Designing a minibinder against bacterial dTDP-4-dehydrorhamnose 3,5-epimerase

Target epimerase: MESNFKTSTSSIDDLLIIQRFSRDDSRGFFSKIFNFEDFEQLGLDFQVVQINQSLTKKKGSVRGLHFQFPPAAETKMVSCIRGEVFDVALDLRKGSKSFLGWHGEVLSEKNFKSLLIPKGFAHGFQTLTDDCEMLYLHTEKYSPELEGALNVNDPAIKIQWPLEISQISERDKQHPYITQEFKGVLV

Starting minibinder: MFDYKYKTKVNEKGDTLIVFFYLNGEELSTFLLQLKGMSLKKAKEKAKRISKEMKKWVIKDFQ

The site consists mostly of target loops, around Phe69 to Pro71, Glu145 to Leu146 and the C-terminal stretch ending at Val187. The 63-residue binder lays its third strand along that stretch, while its helix rests on the target's Pro70, Pro71 and Leu146. All structures and binding outcomes here come from computer prediction, not from laboratory measurement. Each mutant is built on the current lead and compared with it, beginning with the starting design.

What does Thr30Asp do in the binder's third strand? The mutant is expected to be a weaker binder. Thr30 lies against the target's Phe182 and hydrogen bonds to the backbone of Lys183 and Gly184. With aspartate, no reliable placement emerges, perhaps because a negative charge sits poorly beside an aromatic ring and backbone carbonyls.

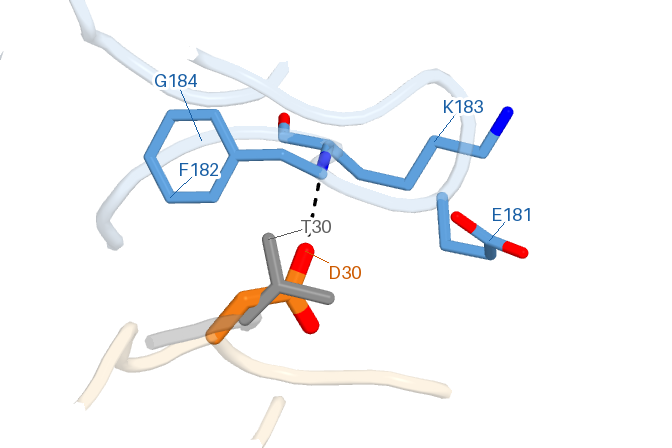
Thr30Asp is shown with the old side chain in gray, the new one in orange and target residues Glu181 to Gly184 in blue. Dashes in these pictures mark polar contacts in a single prediction; the description keeps to bonds found in a majority of the models.

How does Thr30Ala compare? It too is expected to be a weaker binder, and its position on the target is uncertain. Alanine adds no charge, so the likely cost is the loss of threonine's hydroxyl and some of its packing surface.

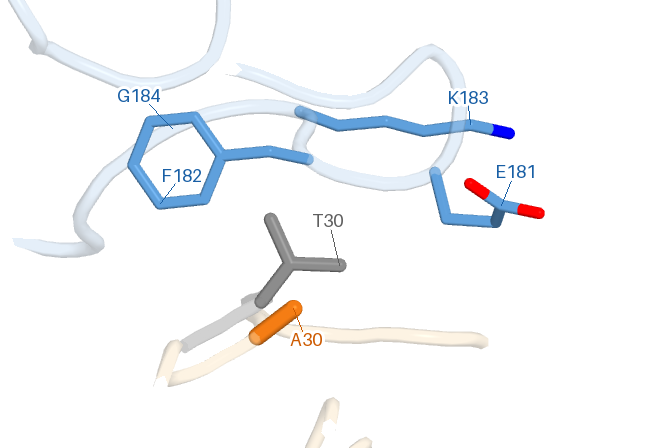
Thr30Ala appears beside the target's Phe182, Lys183 and Gly184.

And Thr30Ser? Predicted binding is about the same, and the current lead keeps threonine. Serine preserves the contact with the target's Phe182 and the backbone pairing with Gly184. A small hydroxyl-bearing residue seems to suit this spot, although threonine's other hydrogen bonds cannot be the whole reason, since serine does without them.

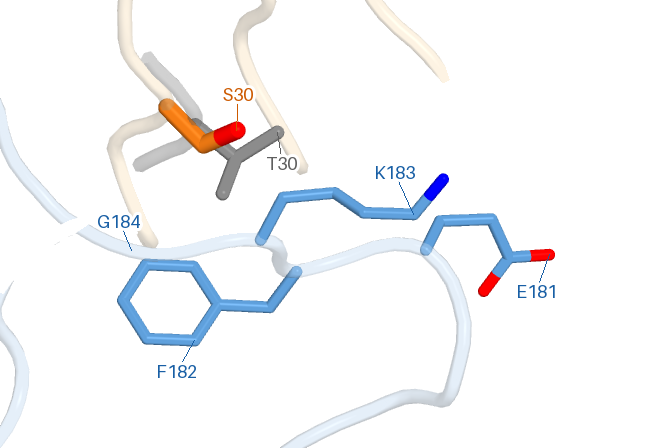
Thr30Ser is drawn with target residues Glu181 to Gly184.

What happens when Ile18His, in the second strand, comes with Glu53Asp, in the helix? The result is expected to be a much weaker binder. Ile18 normally touches the target's Thr179 and Glu181, and Glu53 leans on Pro71 and Leu146. Neither replacement can be placed with confidence. A polar ring and a shorter side chain could each spoil packing, but their effects cannot be separated.

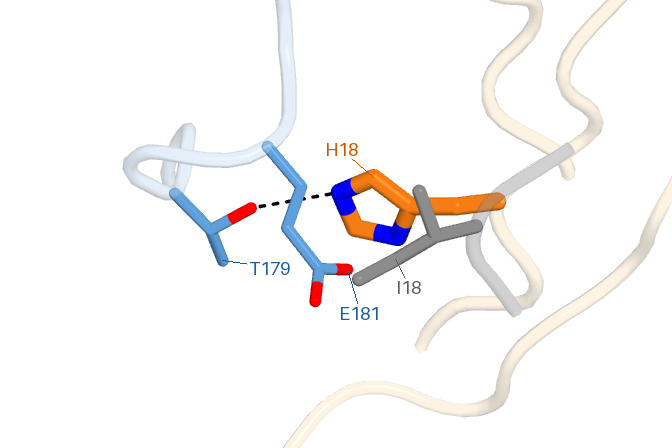
Ile18His is shown near the target's Thr179 and Glu181.

Does reversing a charge with Glu53Arg matter? The mutant is expected to bind about equally well and is not carried forward. Arginine rests on the same target residues, Pro71 and Leu146, while the binder's Trp57 loses touch with Val187. This suggests that position 53 depends more on its run of carbon atoms than on its charge.

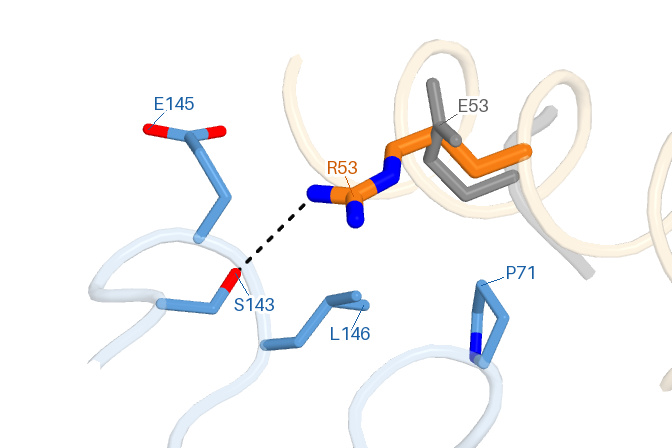
Glu53Arg appears with the target's Pro71, Glu145 and Leu146.

What about Leu28Ile in the third strand, together with Asp61Lys near the end of the helix? This mutant is expected to be a stronger binder and becomes the current lead. Isoleucine keeps leucine's contact with the target's Leu186. Asp61 has no lasting partner, whereas lysine hydrogen bonds to the backbone of the target's Val187. That bond may help, even as Ser29 and Thr30 each give up one to the target's Gly184, but neither change is tested alone.

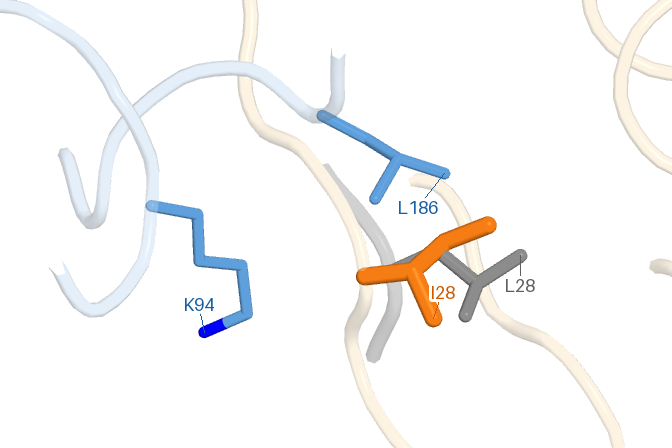
Leu28Ile is drawn with the target's Lys94 and Leu186.

How does the neighboring change Ser29Leu fare? It is expected to give a much weaker binder. In the current lead, Ser29 hydrogen bonds to the backbone of the target's Leu186. Leucine yields no dependable bound arrangement, plausibly because its side chain is bulkier and cannot form a hydrogen bond.

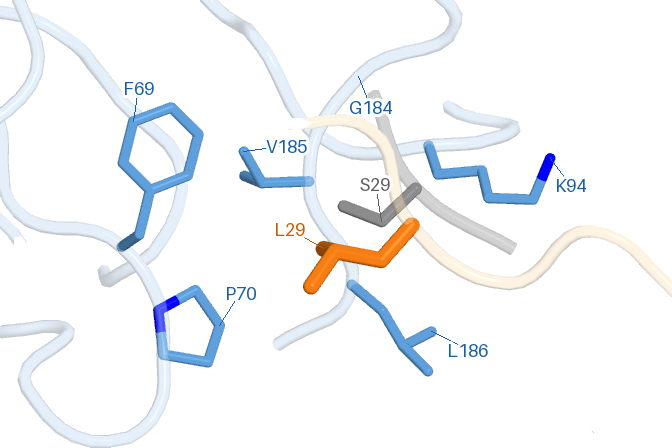
Ser29Leu is shown among the target's Phe69, Gly184, Val185 and Leu186.

What follows from Thr30Ile? A much weaker binder is expected, and its placement is unresolved. Isoleucine branches like threonine but has an ethyl group in place of the hydroxyl. That nonpolar bulk probably fits badly where Thr30 bonds to the backbone of the target's Lys183 and Gly184.

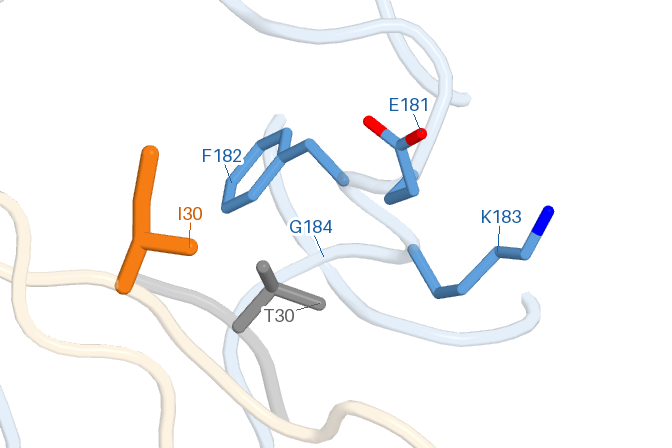
Thr30Ile appears next to the target's Phe182, Lys183 and Gly184.

What does Glu27Trp do, earlier in the same strand? The mutant is expected to be a much weaker binder. Glu27 hydrogen bonds through its own backbone to the target's Lys94, and the tryptophan version finds no trustworthy fit. Tryptophan could in principle make the same bond, so this contact does not explain the loss.

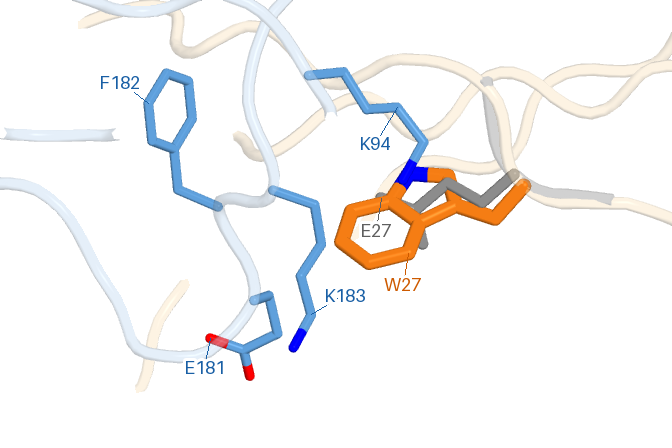
Glu27Trp is laid onto the earlier design's pose, with the target's Lys94 and Glu181 to Lys183.

How about Gln34Ser, at the strand's other end? This mutant is expected to be a much stronger binder and takes over as the current lead. Serine keeps the hydrogen bond to the backbone of the target's Gln174, but now nestles against His175 and Pro176. The binder's Lys36 picks up the packing on Gln174 and its Glu53 meets Leu146, although Lys61 loses its bond to Val187. The shorter side chain may let the strand settle more snugly.

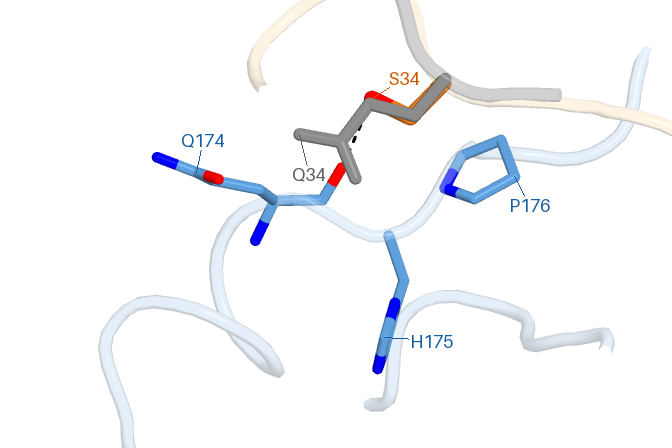
Gln34Ser is shown with the target's Gln174, His175 and Pro176.

What is the effect of Ser29Gln? The mutant is expected to be a weaker binder. Glutamine keeps the bond to the target's Leu186 backbone, adds one to Gly184 and touches Phe69 and Val185. However, the binder's Thr30 loses its bonds to Lys183 and Gly184, and Leu32 parts from the target's Ile178. Taken with the leucine result, this suggests that bulk at position 29 disturbs the strand's fit.

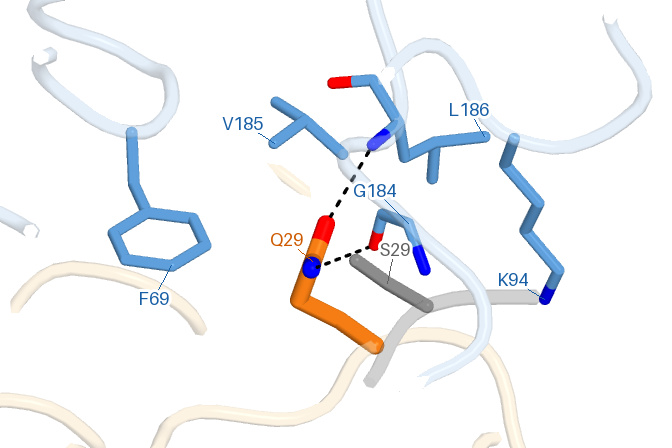
Ser29Gln appears with the target's Phe69 and Gly184 to Leu186.

What if the third strand receives both Leu32Phe and Ile28Pro? A much weaker binder is expected. Proline gives up the target's Leu186 and only grazes Lys94 and Lys183, while phenylalanine keeps Pro176 and Phe182 but trades Ile178 for Leu150. The binder's Ser29 and Ser34 also lose hydrogen bonds. Proline lacks a backbone NH and often distorts strands, though either change could be responsible.

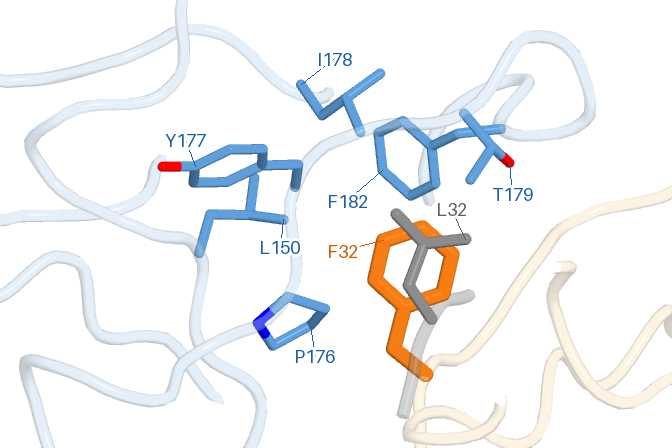
Leu32Phe is drawn among the target's Leu150, Pro176, Ile178 and Phe182.

How does Thr30His fare alongside the helix change Met54Ile? The pair is expected to make a much weaker binder. Histidine contacts the target's Glu181 and Phe182 and bonds to their backbone, replacing threonine's bonds to Lys183 and Gly184. Isoleucine merely brushes the target's Phe69 and Pro70, whereas methionine sits against Pro70. A shifted strand and looser helix packing may both contribute.

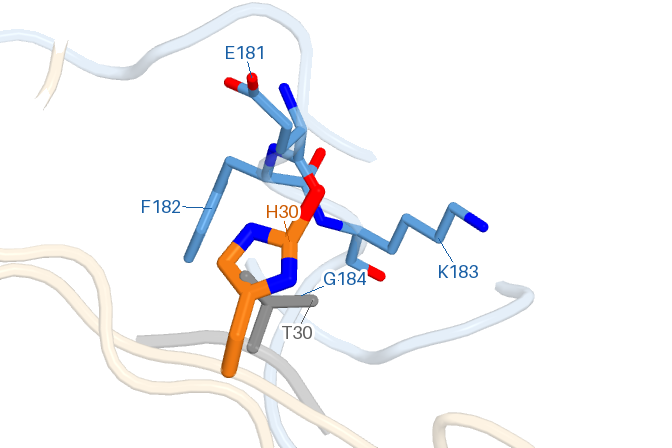
Thr30His is shown beside target residues Glu181 to Gly184.

What comes of Gly37Leu, in a loop, combined with Trp57Tyr, in the helix? This mutant is expected to be a stronger binder, and both changes enter the current lead. Glycine hardly reaches the target's Gln174, while leucine lies against both Arg171 and Gln174. Tyrosine keeps tryptophan's packing on the target's Pro70, Pro71 and Leu186, and swaps packing on Val187 for a hydrogen bond to its backbone. The binder's Phe21 also gains contact with Phe69, and its Phe31 with Phe67 and Gly148. Broader coverage is a plausible reason, but the credit cannot be divided.

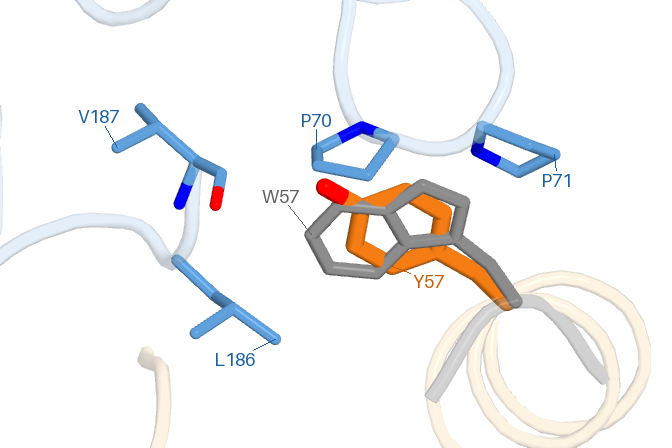
Trp57Tyr appears with the target's Pro70, Pro71, Leu186 and Val187.

What does Leu32Tyr do? It is expected to give a weaker binder. Tyrosine retains the target's Pro176 and Phe182, adds Leu150 and Ile178, and hydrogen bonds to Thr179, which loses its contact with the binder's Ile18. These mostly favorable-looking contacts do not readily explain the outcome.

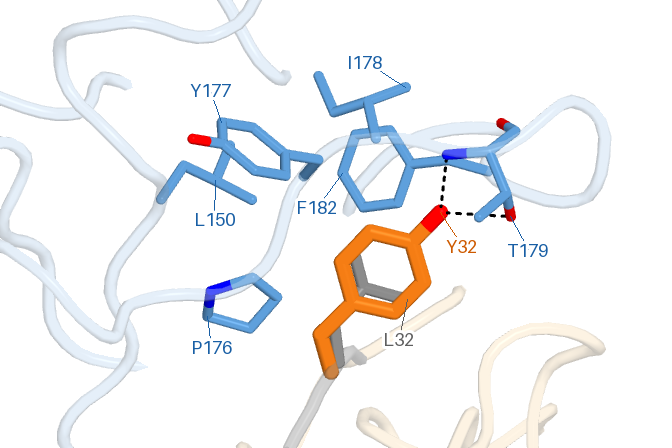
Leu32Tyr is drawn with the target's Leu150, Pro176, Thr179 and Phe182.

And Met54Phe, in the helix? The mutant is expected to be a stronger binder and becomes the current lead. Phenylalanine meets the same target residues as methionine: Phe69, Pro70 and Leu186. Nearby, the binder's Ile28 replaces Ser29 in packing on Leu186, and Ser29 gains a bond to the target's Gly184 backbone. A flat, rigid ring probably fills this nonpolar patch better than a flexible chain.

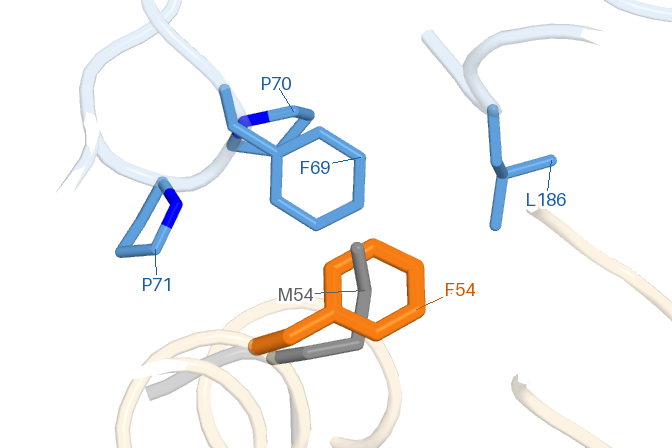
Met54Phe is shown with the target's Phe69, Pro70, Pro71 and Leu186.

What happens with Phe21Asp in the second strand plus Glu53Pro in the helix? The result is expected to be a much weaker binder. Aspartate abandons the target's Phe69, and proline keeps Pro71 but not Leu146. The binder's Ser29 also loses its bonds to the target backbone. Lost aromatic packing and a strained helix are both plausible causes.

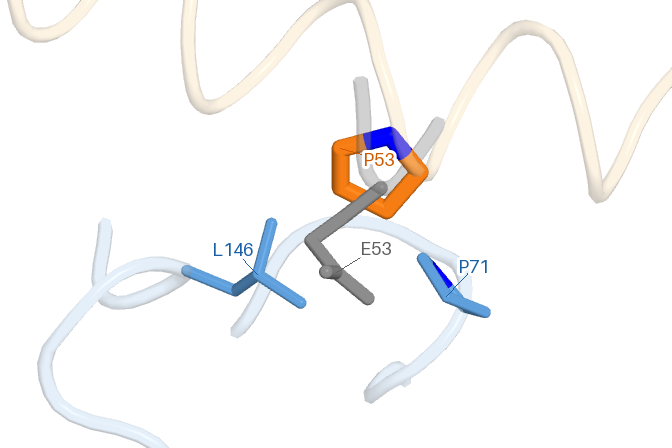
Glu53Pro appears beside the target's Pro71 and Leu146.

How does the loop respond to Leu37Glu? Expected binding is essentially unchanged, so leucine stays. Glutamate still touches the target's Gln174 but no longer Arg171, which suggests that the packing on Arg171 is dispensable.

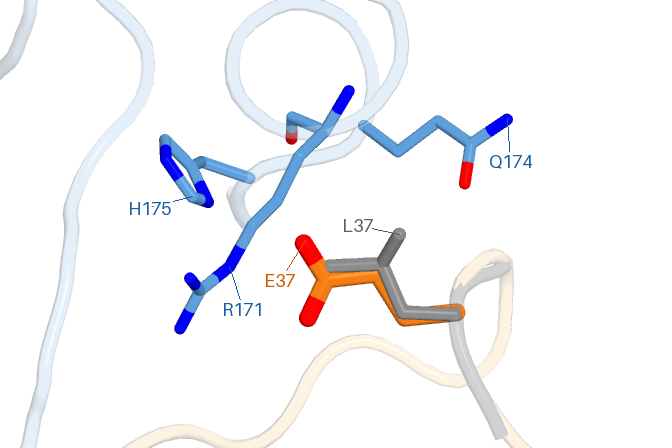
Leu37Glu is drawn with the target's Arg171, Gln174 and His175.

The best design overall carries Leu28Ile, Gln34Ser, Gly37Leu, Met54Phe, Trp57Tyr and Asp61Lys, and is expected to be a much stronger binder than the starting design.

Its sequence: MFDYKYKTKVNEKGDTLIVFFYLNGEEISTFLLSLKLMSLKKAKEKAKRISKEFKKYVIKKFQ

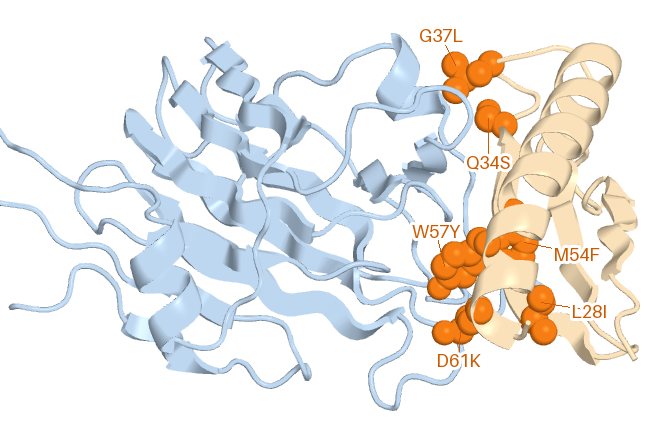
The whole final complex is shown with the target in pale blue, the binder in pale orange and side chains that differ from the start as orange spheres.

For this target, the predictions favor a binder strand that follows the C-terminal backbone closely, with small hydroxyl-bearing residues: serine at 29 and 34, and threonine or serine at 30. Around them they favor nonpolar packing, with Ile28 on the target's Leu186, Leu32 on Pro176 and Phe182, and Ile18 on Thr179 and Glu181. Aromatic rings at binder positions 21, 31, 54 and 57 cover the target's patch around Phe69, Pro70 and Leu186, while Lys61 reaches the end of the target chain. Binder position 53 accepts a long side chain of either charge, and 37 accepts leucine or glutamate.

The predictions disfavor larger residues at binder positions 29 and 30, alanine or aspartate at 30, tryptophan at 27 and tyrosine at 32. Proline in the strand or helix also looks risky, though it appears only in paired changes. Added contacts alone do not ensure stronger predicted binding, especially when they cost the strand its hydrogen bonds to the target backbone.